# An Antibody on the Surface of a Gemmataceae Aspartic Protease

The surface at stake is a patch of strands and loops with a short stretch of helix at its edge. It offers a varied chemistry: acidic and basic side chains, exposed backbone at glycines and a proline, and a few greasy or aromatic residues. The protein is a clan AA aspartic protease from Gemmataceae, and the binder is an antibody Fv, a heavy and a light variable domain that cover the patch together. Every structure and every binding effect described here is computed; none has been measured.

Target sequence: MVTAGREPVVRLMVRGPGGDVQDVELVVDTGFTGALVLPAAVVTNLGLLWKSGGTAVLADGSTQQTDYYEAELEWLTGWVSVLAMSVGPEALLGMRLLASHRLAIEGSPGGAVEIVPWP

Starting antibody: VH: QVQLVQSGAEVKKPGESVKVSCKASGYDSLNRGIHWVRQAPGQGLEWMGWILPKLGDTQYNEKFKGRVTITADKSTSTAYMELSSLRSEDTAVYYCARGGTYFAYWGQGTTVTVSS VL: DIQMTQSPSSLSASVGDRVTITCKASQNVLKNLAWYQQKPGKAPKLLISSASSLQSGVPSRFSGSGSGTDFTLTISSLQPEDFATYFCQQVQFRPYTFGQGTKVEIK

A model of the two together, with the target as the first chain:
């Protein structure tokens, strides 16, 4: 669904290693090449386990240290394991999850956001 | 606060089944996994599996797959663990637990004794 | 399954002693390890998560360290209430496995 602020969002459950779940509103961000970005509060609430550190290159060209956590994401008909980057306050769904999918956006508030397998 | 209250002790014979209950209260119990962990006398702890009551999803330790069934009743916030084809080595205290994988919350334990 | 091996299996110590318990994982579990204390007839009590993070309400004489395969629980000055059995648990890989336990007894 497209928000009043014209962001394409999807609402998906994220699951931690002990089975805990939280519904998360994720902005679909085709400019993000990873799988997920999650706020620290979600990481803490679900007890996500640290996997690695790294650096993220921000939109202004600067770099920032970030941590990656393992999570499960409700994806189409099941659960997929993904790495979630914890940087900043936003929750994003990126191109790594959109690989082999068609994304369609009706670009007005209340418009549909649809993700289906492709080809 | 978060509280896990288990059913009482059971005495069983080999070949029978046992079903232990765990009633959860305190916080959003439907979105939190309920885990089962057992401890044989004088021995360590053994993780058996979890259930997410909201969806009914489970994960099992493969050691127990085929003999253990974990269920939940959403309306009562109660999880159940049933172990079938009991053997003497299944004699243990059975705990339910919560807190993700770092179990900060434990039930009081249910002693199951399997003897001929 | 990941095997968790604790050393020693038991030890005798006096009040005021520094106690060290080790836990070795058969594979790299990063920092995804917990320590529990258990007294007879009671459920385990979580002391430490993520190898070194002390749980709220746990006395500061308890500390944890390590990563990868080698982990240590330390009690800096043993108190009478610390005589118990201690378990480590790895949470990196399912099934989540526990060490066999270390019993700390009065000398």
């Amino acid at each position: 669904m497209v928000t009043a602020g014209r962001e394409p969002v999807v609402r998906l459950m994220v699951r931690g290693p002990g089975g805990d779940v939280q519904d998360v509103e994720l902005v679909v961000d085709t400019g993000f090449t990873g799988a997920l970005v999650l706020p620290a509060a979600v990481v803490t609430n679900l007890g996500l386990l640290w996997k690695s550190g790294g650096t993220a290159v921000l939109a202004d060209g600067s770099t920032q240290q970030t941590d990656y956590y393992e999570a499960e994401l409700e994806w189409l008909t099941g659960w997929v394991s993904v790495l979630a980057m914890s940087v900043g306050p936003e929750a994003l769904l990126g191109m790594r999850l959109l690989a082999s999918h068609r994304l369609a956006i009706e670009g007005s508030p209340g418009g549909a956001v649809e993700i289906v397998p492709w080809p | 606060q978060v509280q896990l209250v288990q059913s009482g002790a059971e005495v069983k014979k080999p070949g029978e089944s046992v079903k232990v209950s765990c009633k959860a209260s305190g916080y959003d119990s439907l979105n939190r996994g309920i885990h089962w962990v057992r401890q044989a006398p004088g021995q360590g702890l053994e993780w058996m599996g979890w259930i997410l009551p909201k969806l009914g999803d489970t994960q099992y330790n493969e050691k127990f797959k085929g003999r253990v069934t974990i269920t939940a009743d959403k309306s009562t916030s109660t999880a159940y663990m049933e172990l079938s084809s009991l053997r003497s080595e299944d004699t243990a205290v059975y705990y339910c637990a919560r807190g993700g994988t770092y179990f900060a919350y434990w039930g009081q334990g249910t002693t199951v004794t399997v003897s001929s | 399954d990941i095997q968790m091996t604790q050393s020693p299996s038991s030890l005798s110590a006096s009040v005021g002693d520094r106690v060290t318990i080790t836990c070795k994982a058969s594979q790299n579990v990063l920092k995804n390890l917990a320590w529990y204390q258990q007294k007879p007839g009671k459920a385990p009590k979580l002391l430490i998560s993520s190898a070194s993070s002390l749980q709220s309400g746990v006395p500061s004489r308890f500390s944890g360290s390590g990563s990868g395969t080698d982990f240590t629980l330390t009690i800096s000055s043993l108190q009478p209430e610390d005589f118990a059995t201690y378990f480590c648990q790895q949470v990196q890989f399912r099934p989540y496995t526990f060490g066999q336990g270390t019993k700390v007894e009065i000398k």

Residues are numbered sequentially along each chain, not by an antibody scheme.

In the starting model, the heavy chain covers the strands. Its R32 forms a salt bridge with target D20 and hydrogen bonds with target N45, while K54 pairs with target D23 and D57 with target R15. Heavy L52 rests on target V21, and heavy H35 hydrogen-bonds to the backbone of target G18. The light chain covers the loops: N32 and V91 sit against target L49, and Y96 hydrogen-bonds to the backbone of target P17. Each mutant below is compared with the parent, the best design so far.

## 1. Heavy chain: G to A at position 33 and T to E at position 101

The double mutant looks like a better binder than the parent in the predictions, and becomes the new parent. Position 33 lies in the first heavy loop, where G33 makes a backbone hydrogen bond to target D20. A33 keeps that bond and adds a small contact with target G19. In the third heavy loop, T101 touches only target P17, whereas E101 also reaches target G47 and L49. Nearby, light R94 gains contact with target P17, while light N32 loses its hydrogen bond to the backbone of target W50. The longer side chain at 101 probably explains its wider reach, but the two mutations arrive together and cannot be credited separately.

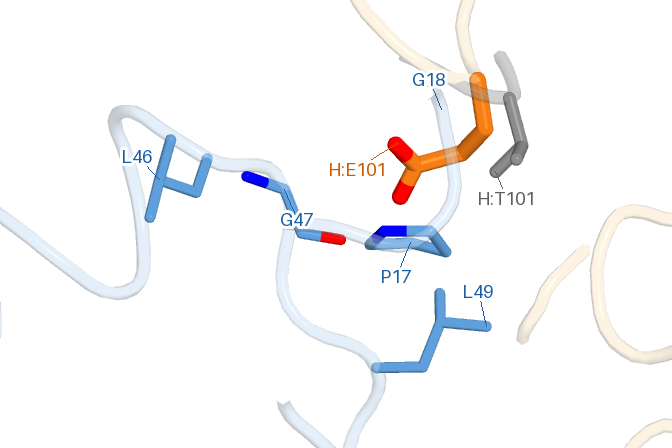
Heavy T to E at position 101, with the old side chain in gray, the new one in orange and target residues P17, G18, L46, G47 and L49 in blue. Throughout, dashed lines are the polar contacts of just the one model drawn; some don't hold up in repeat predictions, and the text doesn't count them.

## 2. Light chain: Q to E at position 92

This mutation appears beneficial to predicted binding, and it is carried forward. Position 92 is in the third light loop. Q92 makes only slight contact with target L49 and E70; E92 forms a salt bridge with target K51. Glutamine and glutamate are nearly the same size, so the likely difference is charge: a negative side chain now faces a positive one. As the only mutation here, it can take the credit in this background.

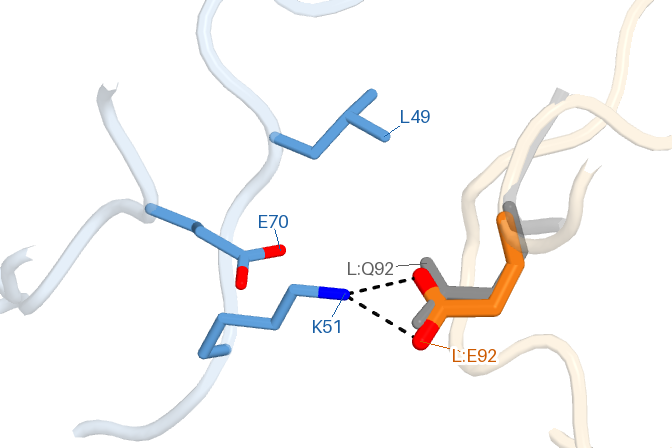
Light Q to E at position 92, shown with target L49, K51 and E70.

## 3. Heavy chain: A to G at position 33; light chain: E to Q at position 92

The double mutant shows far weaker predicted binding to the target, so the parent stays. Both positions return to their starting residues, while heavy E101 remains. In the parent, A33 touches target G19 and E92 pairs with target K51. Glycine has no side chain to make the first contact, and neutral glutamine cannot make the salt bridge. The model finds no trustworthy placement for the mutant, however, so its actual contacts cannot be read, and the size of the drop is left unexplained.

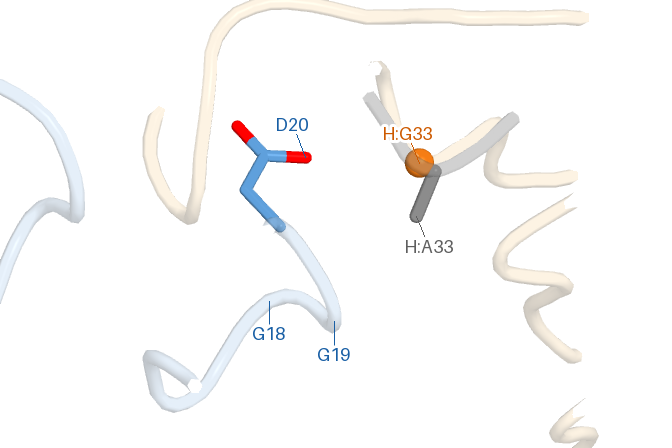
Heavy A to G at position 33, with the variant laid onto the earlier design's pose beside target G18, G19 and D20.

## 4. Heavy chain: G to M at position 100

With M100, the antibody should bind the target far less avidly than the parent, according to the predictions. The mutation is dropped. G100, in the third heavy loop, lies close to target G18 and D20 with little direct contact. M100 settles against target L46 and G47, so the mutant gains contacts and still fares badly. The listed contacts do not explain this; one inference is that a long side chain is too bulky for a spot that glycine leaves open.

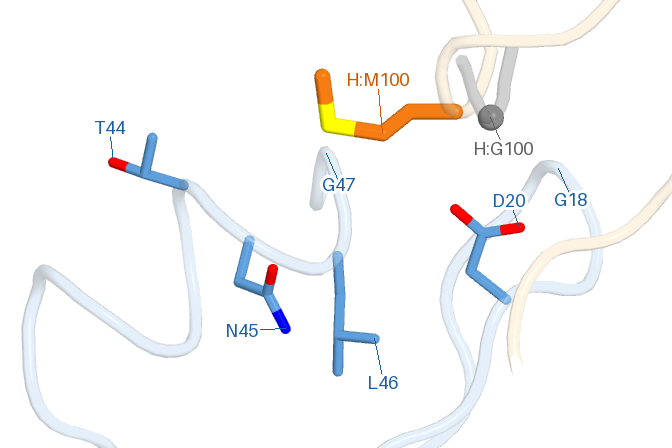
Heavy G to M at position 100, shown with target G18, D20, T44, N45, L46 and G47.

## 5. Heavy chain: R to I at position 32

Carrying I32, the antibody is expected to attach to the target much less firmly, and the parent is kept. R32 in the first heavy loop does several jobs at once: it pairs with the acidic side chain of target D20 and hydrogen-bonds to target N45, at both its backbone and its side chain. Isoleucine has neither charge nor hydrogen-bonding groups in its side chain, so it can replace none of these. That loss is the likely reason for the drop, although the mutant's own placement is too uncertain to show what I32 does instead.

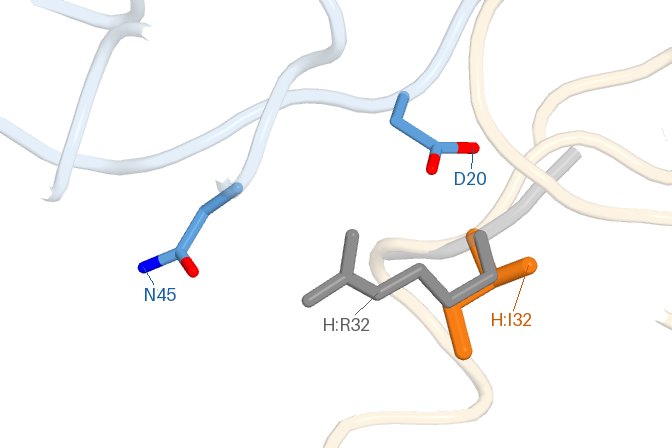
Heavy R to I at position 32, shown with target D20 and N45.

## 6. Heavy chain: L to Y at position 52 and G to R at position 100; light chain: N to L at position 32

Model output for this triple mutant: severely impaired binding to the target. None of the three is kept. In the parent, heavy L52 rests on target V21, heavy G100 sits near target G18 and D20, and light N32 lies against target L49. The mutations put a larger, more polar ring at 52, a long charged chain at 100 and a greasy side chain at light 32. The predicted pose is not reliable enough to show where any of them goes, so the blame cannot be divided. The only link to an earlier result is that a large residue at heavy 100 has again gone with a large loss.

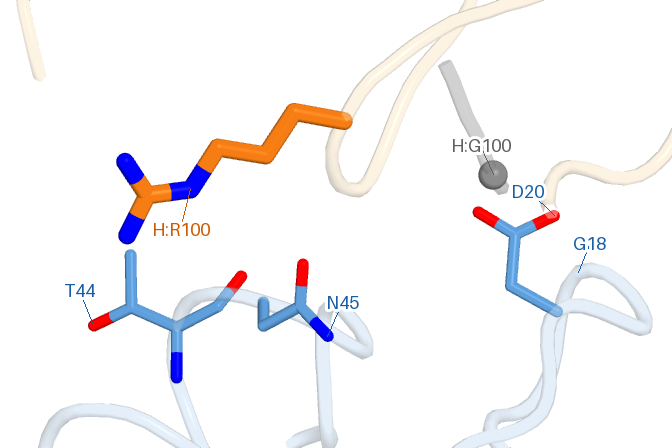
Heavy G to R at position 100, with the variant laid onto the earlier design's pose beside target G18, D20, T44 and N45.

## 7. Heavy chain: E to P at position 101; light chain: R to K at position 94 and Y to W at position 96

The triple mutant looks like a better binder than the parent, again as a prediction, and all three mutations are carried forward. Heavy P101 stays against target P17 and G47 but gives up the contact E101 had with L49. Light K94 keeps the hydrogen bond to the backbone of target P17, though not the packing R94 had there. Light W96 exchanges Y96's hydrogen bond to that backbone for contact with target P17 and G18.

Elsewhere, heavy Y102 now meets target L49, light K31 meets target W50, and light N32 regains its hydrogen bond to the W50 backbone. Heavy W50 and L55 lose their contacts with target R15 and M13. Tryptophan's broad aromatic surface plausibly suits the proline and glycine beneath it, but no variant separates the three mutations.

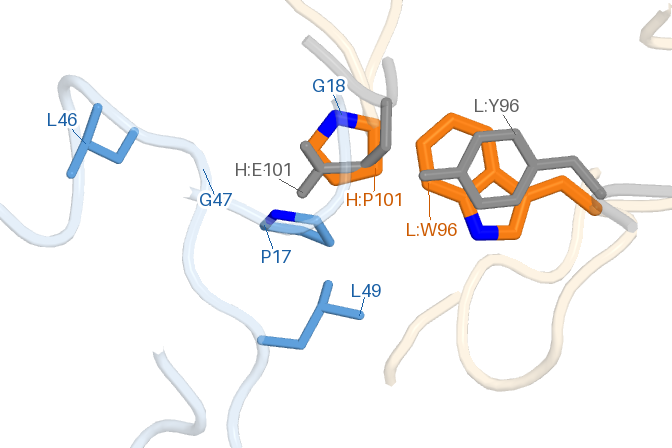
Heavy E to P at position 101 and light Y to W at position 96, shown with target P17, G18, L46, G47 and L49.

## 8. Heavy chain: A to L at position 33; light chain: N to Q at position 32

Together these mutations appear strongly detrimental to predicted binding, and the parent stands. Heavy A33 is a small residue against target G19, with its backbone bonded to target D20. Light N32 contacts target L49 and hydrogen-bonds to the backbone of W50. Both replacements are longer. Extra size may be hard to fit at either position, but the model gives no dependable pose and cannot say which one matters more.

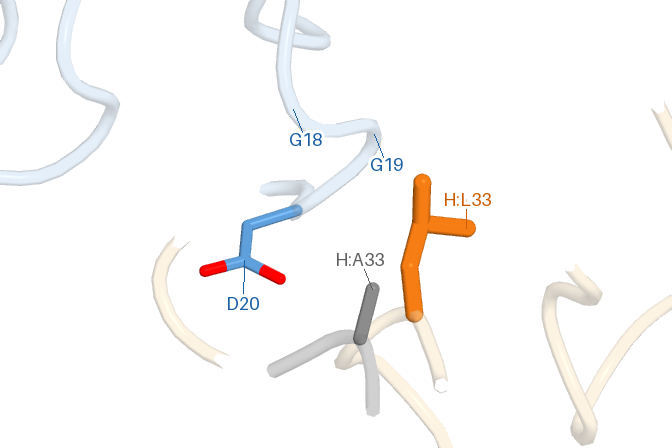
Heavy A to L at position 33, shown with target G18, G19 and D20.

## 9. Heavy chain: A to V at position 33 and G to H at position 100; light chain: N to S at position 32

This triple mutant shows far weaker predicted binding than the parent, and nothing is carried forward. Valine is bulkier than the alanine beside target G19. Histidine puts a ring where G100 only grazes target G18, D20 and L46. Serine is shorter than the asparagine that reaches target L49 and W50. With no reliable placement and three changes at once, the contacts cannot identify a cause.

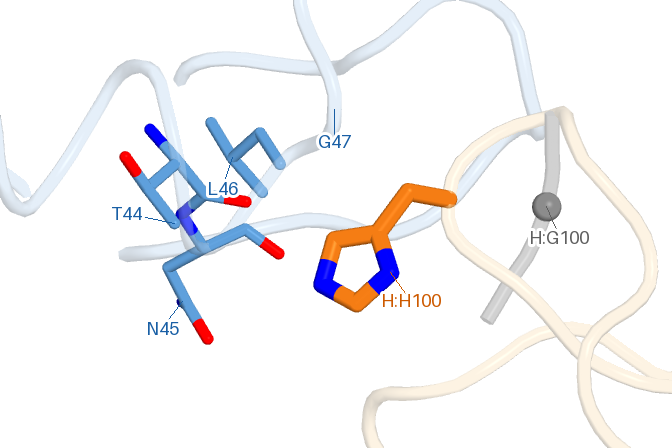
Heavy G to H at position 100, shown with target T44, N45, L46 and G47.

## 10. Heavy chain: R to K at position 32; light chain: K to I at position 31 and E to N at position 92

The triple mutant should bind the target about as avidly as the parent, by prediction, so the parent is retained. Heavy K32 keeps the salt bridge with target D20 and the hydrogen bond to the backbone of N45, and adds one to the N45 side chain. Light I31 still lies against target W50. Light N92 loses the salt bridge with target K51 and only grazes L49. Lysine is positively charged like arginine, which probably lets it stand in at 32. The lost salt bridge brings no net penalty here, though another change may be masking its cost.

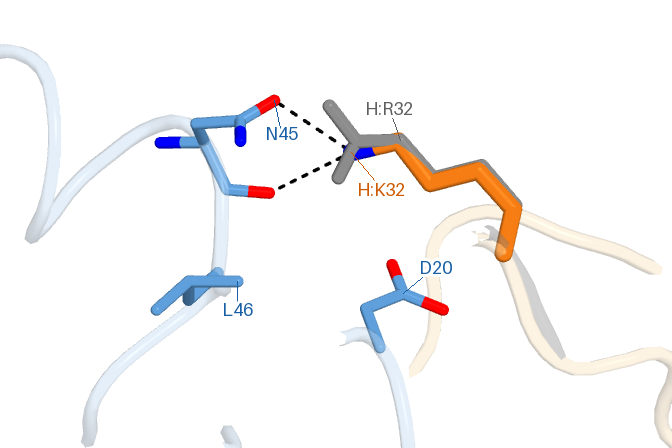
Heavy R to K at position 32, shown with target D20, N45 and L46.

## 11. Light chain: N to H at position 32

Carrying H32, the antibody is predicted to attach to the target with about equal firmness. The parent therefore remains N32. Histidine keeps the contact with target L49 and the hydrogen bond to the backbone of W50, and also touches the W50 side of the surface more broadly. Heavy W50 and L55 recover their contacts with target R15 and M13, while light K31 loses its contact with target W50. Both side chains are polar and can hydrogen-bond, which likely explains why the exchange is tolerated.

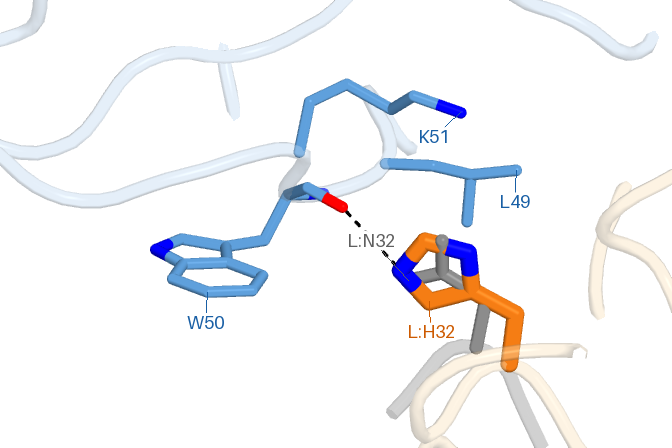
Light N to H at position 32, shown with target L49, W50 and K51.

## 12. Heavy chain: A to F at position 33

Model output for F33: severely impaired binding to the target. The mutation is discarded. F33 gains contact with target G18 and G19, but the backbone hydrogen bond to target D20 disappears. Its neighbors suffer too: N31 loses its backbone bond with target V21, and R32 loses both its salt bridge with D20 and its hydrogen bond to the N45 backbone, gaining only one to the backbone of V21. The likely reason is size, with a large ring disturbing the loop around it. Since this is the only mutation, the loss belongs to it.

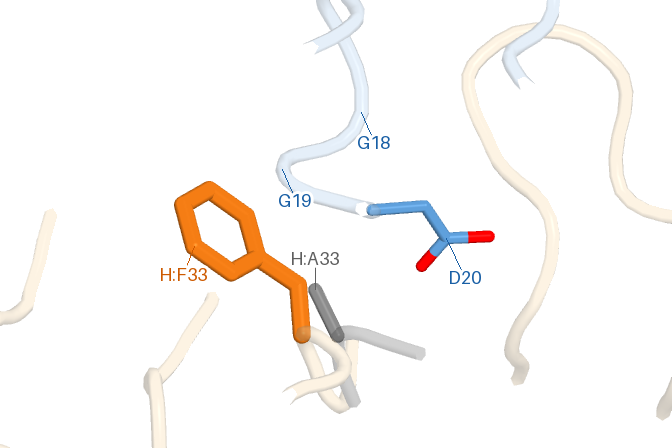
Heavy A to F at position 33, shown with target G18, G19 and D20.

## 13. Heavy chain: L to F at position 52; light chain: K to L at position 31 and E to L at position 92

The triple mutant looks like a far worse binder than the parent in the predictions, and the parent is kept. Heavy F52 covers target V21 and extends to D20. Light L31 still contacts target W50, but L92, having no charge, loses the salt bridge with K51. On the heavy side, N31 releases target V21 and K54 loses its salt bridge with D23. The bulkier ring at 52 may contribute to those heavy-chain losses, but the mutations are not separated.

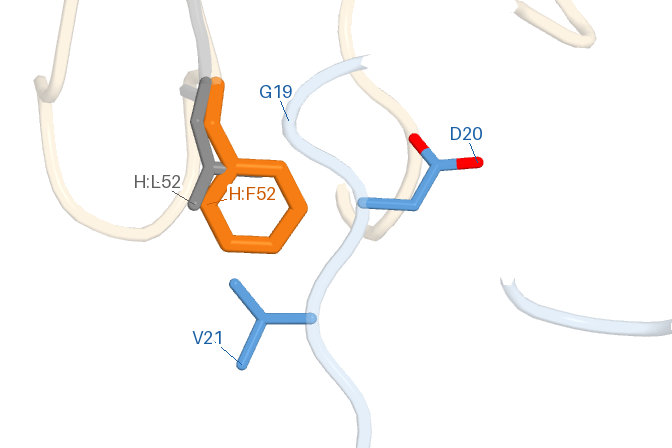
Heavy L to F at position 52, shown with target G19, D20 and V21.

## 14. Heavy chain: R to W at position 32 and L to Y at position 52; light chain: E to Y at position 92

This combination appears detrimental to predicted binding, a plain loss, and the parent is unchanged. Heavy W32 still lies against target D20 but, being uncharged, cannot form the salt bridge, and the hydrogen bond to N45 goes as well. Heavy Y52 touches target D20 and V21. Light Y92 replaces its salt bridge with hydrogen bonds to target K51 and E70. Once more, N31 lets go of target V21 and K54 of target D23. The missing positive charge at 32 is a likely contributor, not a proven sole cause.

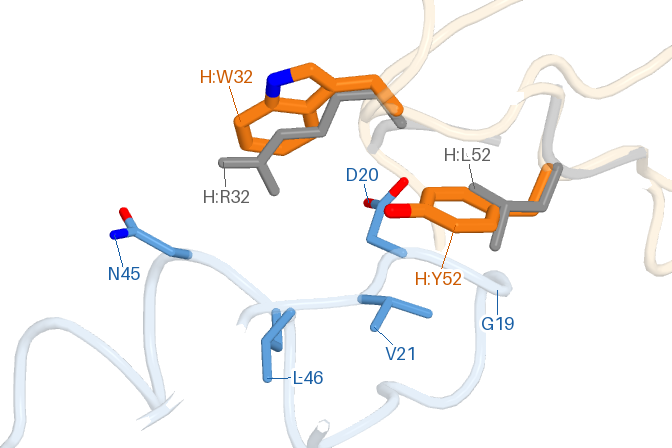
Heavy R to W at position 32 and L to Y at position 52, shown with target G19, D20, V21, N45 and L46.

## The final design

The best design overall is the parent that emerged from the seventh mutant. It differs from the start by A33 and P101 in the heavy chain and E92, K94 and W96 in the light chain, and its predicted binding is far better than the start's.

Final antibody: VH: QVQLVQSGAEVKKPGESVKVSCKASGYDSLNRAIHWVRQAPGQGLEWMGWILPKLGDTQYNEKFKGRVTITADKSTSTAYMELSSLRSEDTAVYYCARGGPYFAYWGQGTTVTVSS VL: DIQMTQSPSSLSASVGDRVTITCKASQNVLKNLAWYQQKPGKAPKLLISSASSLQSGVPSRFSGSGSGTDFTLTISSLQPEDFATYFCQQVEFKPWTFGQGTKVEIK

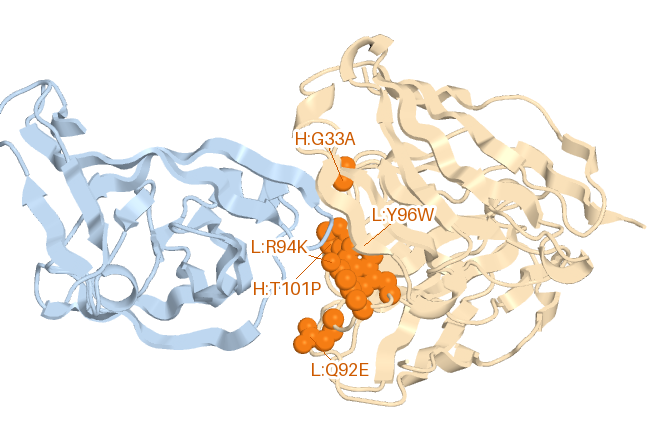
The whole final complex, with the target in pale blue, the binder in pale orange and the side chains that differ from the start as orange spheres.

## What this target wants from a binder

The predictions favor a positive side chain at heavy 32, facing target D20 and N45. Arginine serves, and lysine holds level in combination; isoleucine alone is costly, and tryptophan falls within a losing group. Heavy 33 favors alanine. Phenylalanine fails there on its own, while leucine, valine and a return to glycine fail only alongside other changes.

Heavy 100 favors glycine: methionine alone is harmful, and arginine and histidine appear in losing combinations. Leucine at heavy 52 looks worth keeping against target V21, since tyrosine and phenylalanine occur only in losing groups, though never alone. Heavy N31 and K54, which meet target V21 and D23, are untested directly, but their contacts vanish in two of those groups.

On the light chain, glutamate at 92 suits target K51 and helps on its own, yet asparagine holds level in one combination, so the charge is useful rather than clearly essential. At light 32, a polar side chain that reaches target L49 and the W50 backbone is favored, with asparagine and histidine about equal. Around target P17, the favored set is heavy P101 with light K94 and W96, a group whose members remain unseparated.

What the predictions advise against is bulk at heavy 33 and 100 and the loss of positive charge at heavy 32. New contacts alone are a poor guide: M100 and F33 both gain some, and both are predicted to bind far worse.